Engineer: The surface this binder covers is a mostly helical patch, with both hydrophobic and charged side chains, on an HxlR family transcriptional regulator from Alphaproteobacteria.

The target sequence is: MLDIKPDPYAALCPSRQIIAVIGDKWSLLIIPLLLDGPMRNAELMRAIEGISQKMLTQTLKRLEDYNLVTRRDYGEVPPRVDYRLSPLGHSLAAVISSLDNWVIENFEDMTRKQSHA

The starting 64-residue minibinder is: SKERIEQARKFYATAKKLAAEGNPVAQDFVRRYREKGYEKEPKSVPKFLVFAKQGMFKILESLQ

Computed backbone of the complex, before any changes:
């Protein structure tokens, strides 16, 4: 029997699905945005330029499925629903913040055109 | 969050350089940054940080 280790870059590997969530541009905006507390769907829509309602709903559902975001329905009339980071989501937000810092600090080097004599 | 604000300001300085060099995406980002009043203290830190990060993504994409 061949020993098969998870390959995070194989299309069929569950690890690749998790990496796709972390690497999604909408997830990279939503997770840090929730650091200041819970937000409603409309508040997230207003804070993120260019996101569609379909994309926001799909992304929030995915984040909820991975236990990164918790959806709370307060059972009120009119409906009150918000989203907040889970403890796991908070830990991921720290990782995302570190990545953001790295990109900002290296931005000029990343975009510098190489010169050839 | 204080560190994150400072990093967004550092990125803004880079965006201004790219705008001065003629990058139209950076020019639009700088214009909108000023219009929103972000050169002064932002009213909402999360909205400011998301705006700056989206600007960073757009400018990076424009340079590829």
């Amino acid at each position: 029997m061949l020993d098969i280790k998870p390959d995070p870059y194989a299309a069929l590997c569950p690890s690749r699905q998790i990496i796709a969530v972390i690497g999604d541009k909408w997830s990279l905006l939503i997770i840090p945005l929730l650091l200041d507390g819970p937000m409603r769907n409309a508040e997230l829509m207003r804070a993120i330029e260019g996101i569609s309602q379909k994309m926001l709903t799909q992304t929030l559902k995915r984040l909820e499925d991975y236990n990164l975001v918790t959806r709370r329905d307060y059972g009120e009339v009119p409906p009150r629903v918000d989203y907040r980071l889970s403890p796991l989501g908070h830990s991921l937000a720290a990782v995302i913040s570190s990545l953001d810092n790295w990109v900002i600090e290296n931005f000029e080097d990343m975009t510098r055109k190489q010169s050839h004599a | 969050s204080k560190e994150r604000i400072e990093q967004a300001r550092k990125f803004y300085a880079t965006a201004k350089k790219l705008a001065a060099e003629g990058n139209p995406v950076a020019q639009d980002f700088v214009r909108r940054y000023r219009e929103k009043g972000y050169e002064k203290e932002p009213k909402s830190v999360p909205k400011f940080l998301v705006f700056a990060k989206q600007g960073m993504f757009k400018i990076l994409e424009s340079l590829q």

How are its variants judged?

Analyst: Each design is compared with the parent sequence, meaning the best one so far. All the structures and effects on binding are computed predictions, and none is a laboratory measurement.

Engineer: What does T14->K do in the binder's first helix?

Analyst: It is predicted to boost binding greatly. Threonine rests against target F107 and E108. Lysine keeps both contacts, adding a salt bridge to E108 and a hydrogen bond to the target backbone at I104. Its reach and positive charge probably suit this acidic spot, although binder K17 loses its own bridge there. This becomes the parent sequence.

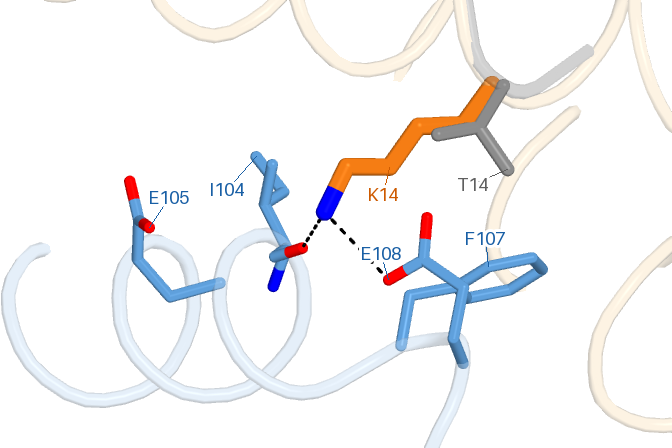
T14->K beside target I104, E105, F107 and E108, with the old side chain gray, the new one orange and target residues blue. In every panel, a dashed line is a polar contact in that particular model; the text counts only contacts that most of the models share.

Engineer: What about S44->D in a loop, with V50->A in helix 3?

Analyst: Predicted affinity increases, and both replacements carry forward. Serine has no steady partner, whereas aspartate forms a salt bridge with target R46. Valine touches target L33, A47 and I48, and alanine here keeps only I48. The new charge pair may outweigh the lost packing, but neither replacement can be credited separately.

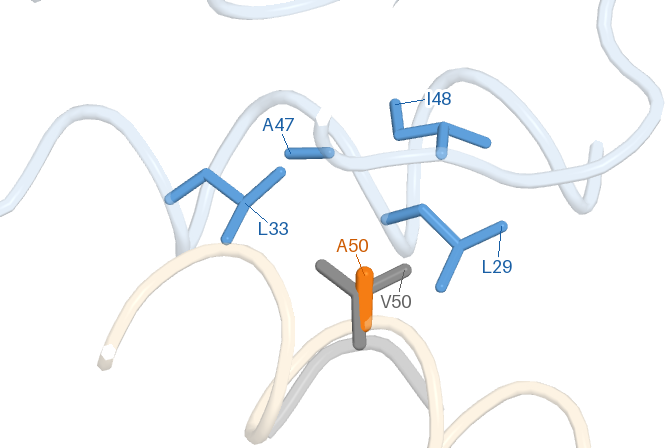
V50->A near target L29, L33, A47 and I48.

Engineer: How does R4->K in helix 1 fare with P46->W in helix 3?

Analyst: That design comes out behind in the prediction. Arginine binds the target backbone at P32, touches L35 and pairs with D36; lysine trades these for a hydrogen bond to target S97. Tryptophan keeps proline's contact with target M39 and adds L33 and E43, so a broader footprint at one position does not ensure a better design.

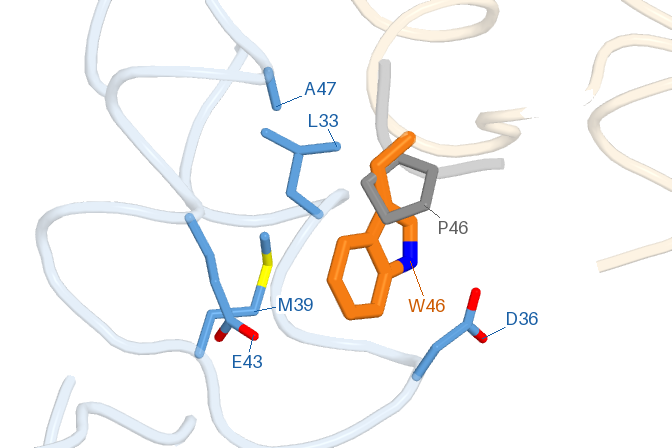
P46->W with target L33, D36, M39 and E43.

Engineer: And K47->L with K53->I, both in helix 3?

Analyst: Predicted affinity decreases sharply. Position 47 touches target A47 either way. Isoleucine at 53 stays against target L29, but cannot make lysine's salt bridge to target D100 or its hydrogen bond to the L28 backbone. Losing those polar links is the likelier cause, though the pair leaves that unproven.

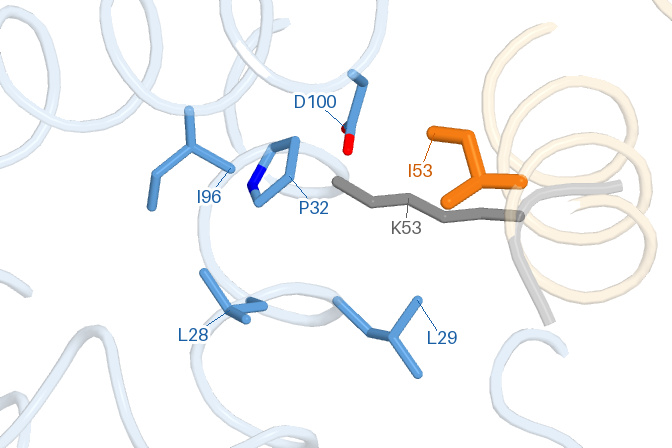
K53->I among target L28, L29 and D100.

Engineer: Suppose R4->Q comes with A52->M in helix 3?

Analyst: Predicted binding is about the same, so the parent sequence stays. Glutamine preserves the hydrogen bond to the target's P32 backbone while giving up L35 and D36, which suggests arginine's charge is dispensable. Neither side chain at 52 steadily touches the target.

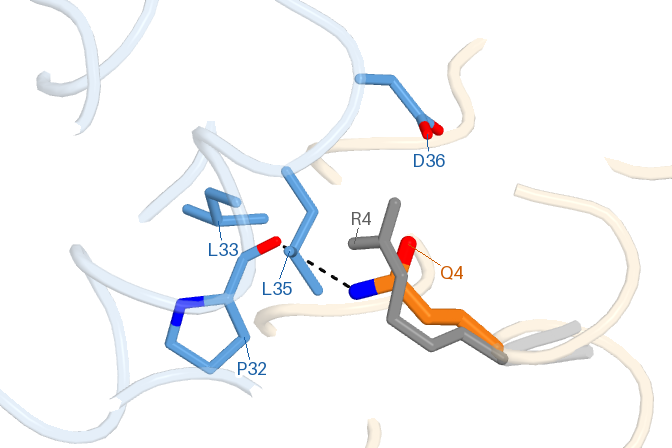
R4->Q beside target P32, L35 and D36.

Engineer: What happens with L18->Y in helix 1 and R32->L in helix 2?

Analyst: The design comes out level in the prediction and is not kept. Tyrosine lies against target F107 as leucine does, and adds a hydrogen bond to target T111 with no evident net benefit. Position 32 has no steady target contact before or after.

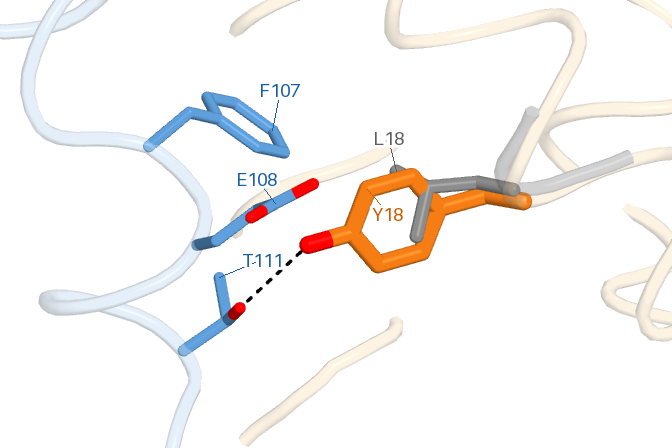
L18->Y near target F107, E108 and T111.

Engineer: What about K47->A with F57->M, both in helix 3?

Analyst: This is expected to be a stronger binder, and it becomes the parent sequence. Alanine only grazes target A47, which lysine touches. Phenylalanine meets target K25, L28 and L29, while methionine keeps just K25. These losses do not explain the gain. The binder may settle differently, since its L18, M56 and L60 now reach target T111, V103 and M110, respectively.

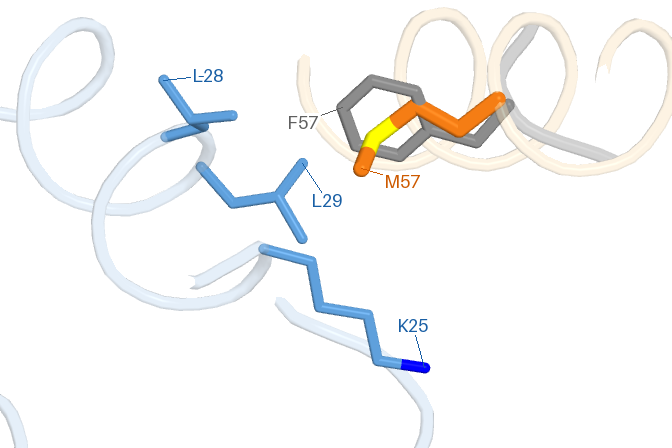
F57->M against target K25, L28 and L29.

Engineer: How does L18->T do alone?

Analyst: Predicted affinity hardly moves, and leucine stays. Leucine touches target F107 and T111, whereas the shorter threonine just brushes F107. Those contacts apparently contribute little.

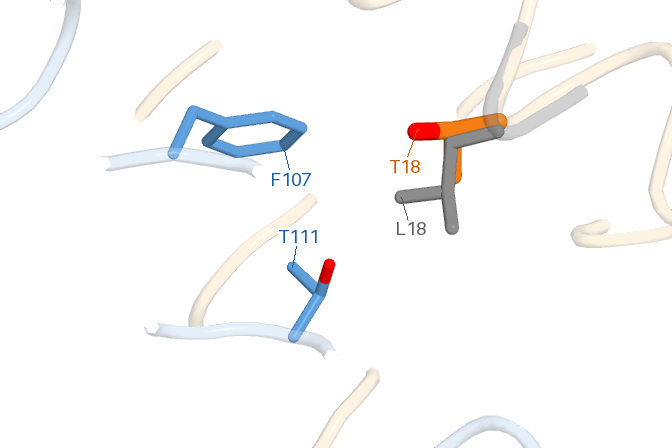
L18->T beside target F107 and T111.

Engineer: And the binder's A47->W with Q54->Y, in helix 3?

Analyst: The pair is predicted to diminish binding greatly. Tryptophan lies against target R46 and A47, and binder D44 loses its bridge to R46. Tyrosine keeps glutamine's contact with target L29 and adds W26, but drops the hydrogen bond to the target's E49 backbone. The added aromatic bulk seems a poor exchange for those polar links.

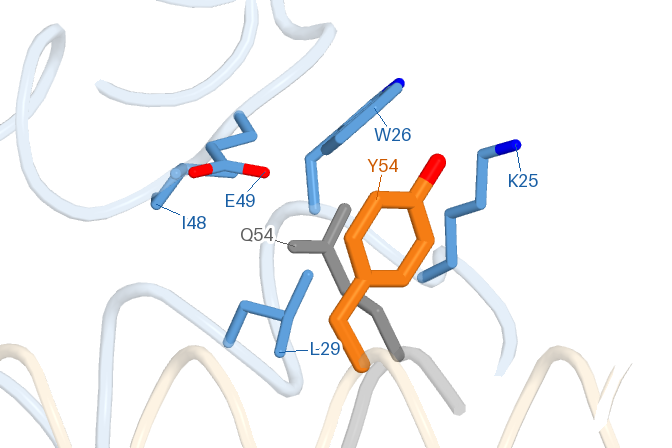
Q54->Y with target W26, L29, I48 and E49.

Engineer: What does P46->L do alongside Q54->V?

Analyst: The design falls far behind in the prediction. Leucine adds target L33 to proline's M39 contact. Valine still touches target L29, but its side chain cannot hydrogen bond to the E49 backbone. Binder D44 again loses its salt bridge, so either missing link could matter.

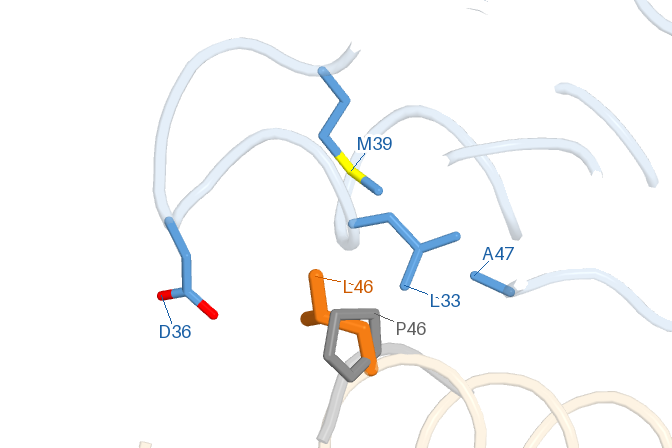
P46->L near target L33, D36 and M39.

Engineer: What about E3->N, early in helix 1?

Analyst: Expected binding is essentially unchanged, and the replacement is left out. Neither glutamate nor asparagine holds a steady contact with the target, which fits that outcome.

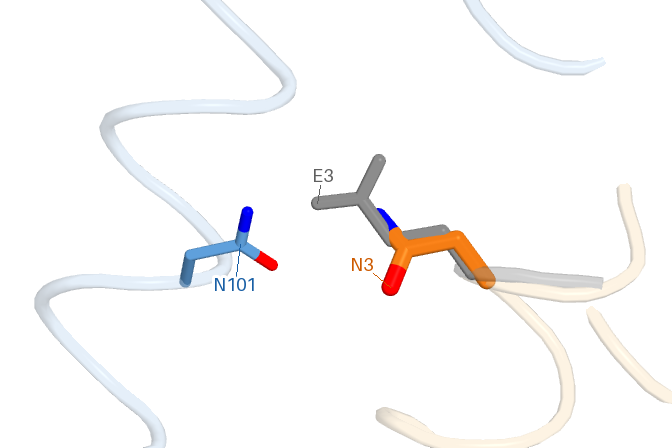
E3->N shown with target N101.

Engineer: How about K14->E together with L60->I in helix 3?

Analyst: This is expected to be a weaker binder. Glutamate loses lysine's hydrogen bonds to the target backbone at I104 and E105, and puts a negative charge beside target E108 where there was a salt bridge. Leucine at 60 sits against target F107 and M110, while isoleucine only skims V103 and F107. Repulsion and looser packing may both contribute.

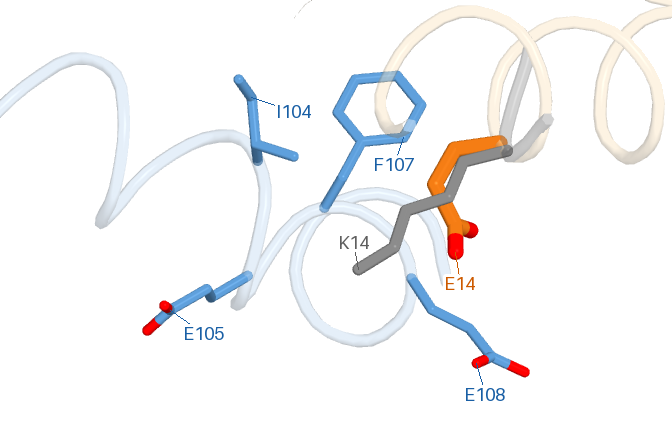
K14->E beside target I104, E105, F107 and E108.

Engineer: And Q7->N in helix 1 with P46->V?

Analyst: Predicted affinity decreases. Asparagine hydrogen bonds to target N101, which glutamine simply touches, and valine meets target M39 as proline does. Those local contacts do not explain the drop. Elsewhere, binder K36 and D44 lose their bridges to target E49 and R46, perhaps reflecting a shift in how the binder sits.

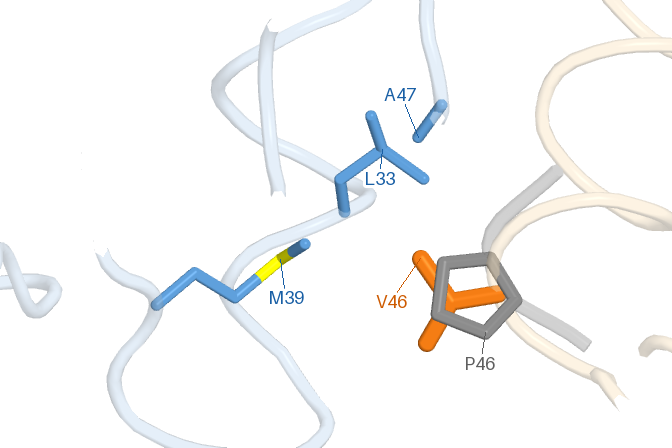
P46->V near target L33, M39 and A47.

Engineer: What follows from K10->N in helix 1 with A50->W?

Analyst: The design is expected to be a much weaker binder. In the parent sequence, lysine touches target I104 and pairs with E105, while alanine sits against target L33 and I48. The new complex cannot be placed reliably, so its contacts are unknown. Tryptophan may be too large for that space, and removing the lysine's charge may also hurt.

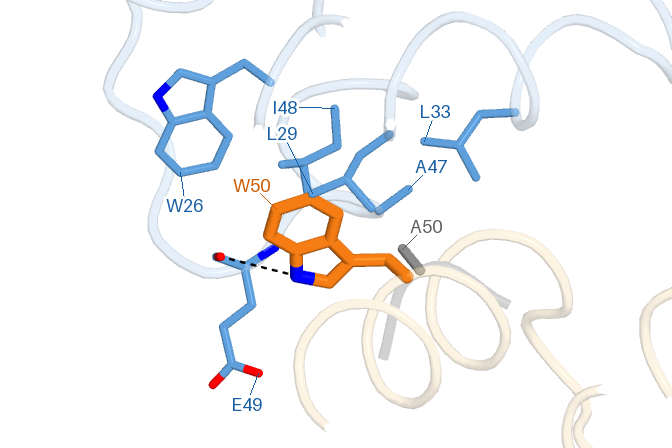
A50->W among target L29, L33, A47 and I48.

Engineer: What if E3->N is combined with R32->M?

Analyst: The prediction puts it level with the parent sequence, which stays. Position 3 still has no steady partner. Arginine at 32 forms a salt bridge with target E49 in this parent, and methionine loses it at no apparent cost. Binder K36 also pairs with that glutamate, possibly making the arginine redundant.

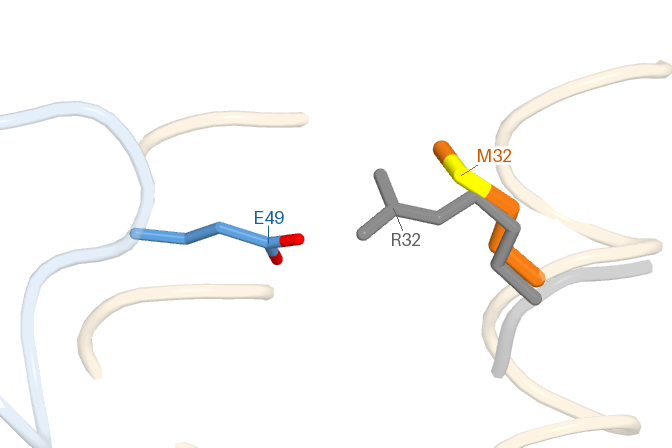
R32->M shown with target E49.

Engineer: How do K14->Y and K53->W fare together?

Analyst: They are predicted to diminish binding severely. Tyrosine still touches target F107 and E108, and tryptophan lies along target K25, L28 and L29 with a hydrogen bond to D100. Yet both lysines' salt bridges and backbone hydrogen bonds disappear. Neutral rings seem unable to stand in for positive charges facing these acidic residues, though each position's share is unknown.

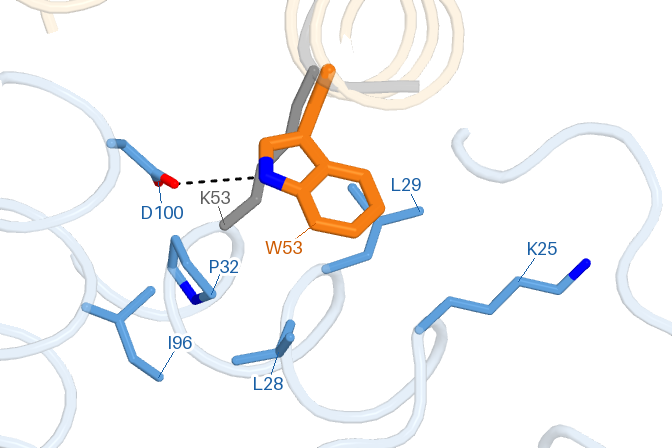
K53->W among target K25, L28, L29 and D100.

Engineer: What about M56->N alone, in helix 3?

Analyst: Predicted affinity decreases steeply. Methionine nestles against target D100, V103 and I104, while asparagine scarcely reaches the latter two. A short polar side chain probably leaves this hydrophobic patch poorly covered, and binder F11, K14 and L18 lose contacts too. Here the effect traces to a single replacement.

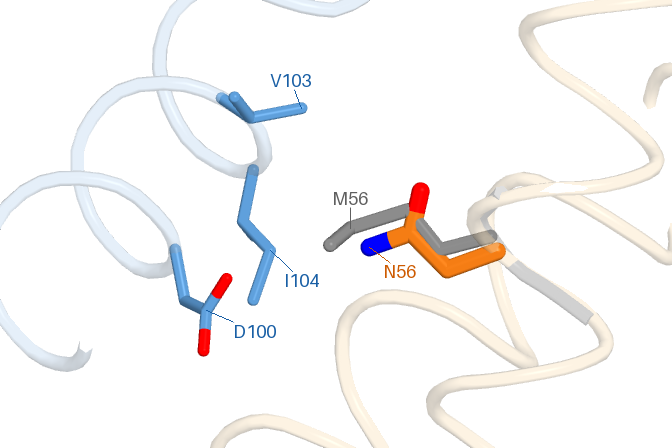
M56->N facing target D100, V103 and I104.

Engineer: And L18->Y by itself?

Analyst: Modelled binding stays about the same, so leucine remains. Tyrosine keeps the contact with target F107 and hydrogen bonds to T111, which leucine merely touches. With threonine also neutral, this position appears tolerant of size and polarity.

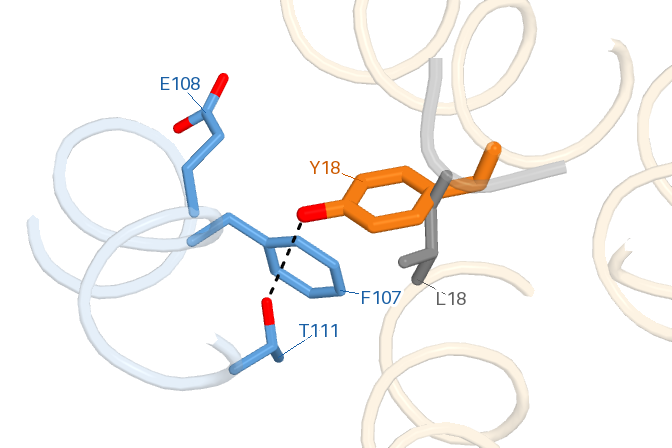
L18->Y beside target F107, E108 and T111.

Engineer: What does F11->G in helix 1 do with L60->F?

Analyst: That design comes out far behind in the prediction. Phenylalanine at 11 covers target I104 and F107, while glycine hardly meets even I104. At 60, phenylalanine retains leucine's contacts with target F107 and M110. Glycine is the likelier cause, since it removes hydrophobic surface and tends to destabilize helices, but the pair does not isolate it.

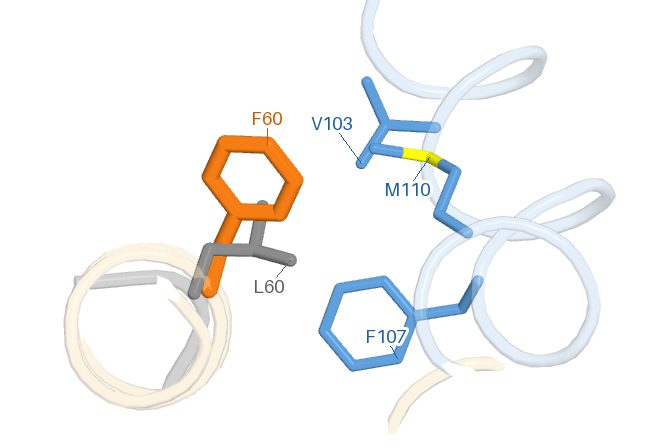
L60->F near target V103, F107 and M110.

Engineer: Which design is best overall?

Analyst: The one carrying T14->K, S44->D, K47->A, V50->A and F57->M. It comes out far ahead of the start in the prediction, with a confidently modelled interface.

Its sequence is: SKERIEQARKFYAKAKKLAAEGNPVAQDFVRRYREKGYEKEPKDVPAFLAFAKQGMMKILESLQ

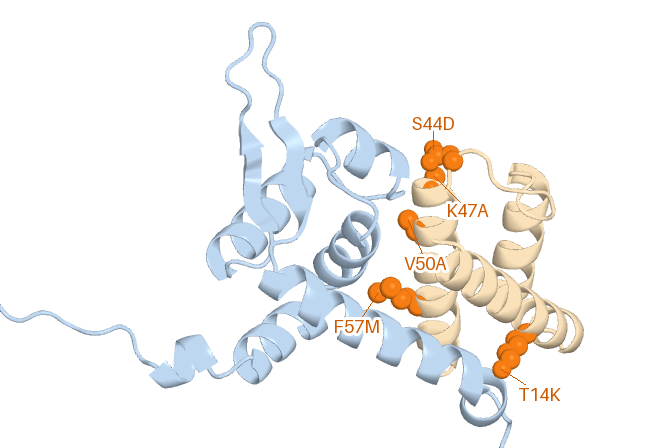
The whole final complex, with the target pale blue, the binder pale orange and side chains that differ from the start as orange spheres.

Engineer: So what does this target want from a binder?

Analyst: The predictions favor hydrophobic cover for target V103, I104, F107 and M110, supplied by binder M56, F11 and L60. Around it they favor long polar side chains that reach the target backbone: binder K14, which also pairs with target E108; binder K53, which also pairs with target D100; and binder Q54, beside target E49. The evidence is clearest for lysine at 14 and methionine at 56, where single replacements have large effects. The others rest on paired replacements, as does the preference for aspartate at 44 facing target R46, alanine at 47 and 50, and methionine at 57.

Binder positions 3, 18, 32 and 52 appear to tolerate the replacements tried. The predictions disfavor a short polar residue at 56, and designs that put an acid at 14, remove the charge at 53 or the amide at 54, strip the ring from 11, or place tryptophan at 47 or 50. Every design replacing binder P46 also falls behind in the prediction, always with a second replacement present, so proline is the safer choice there.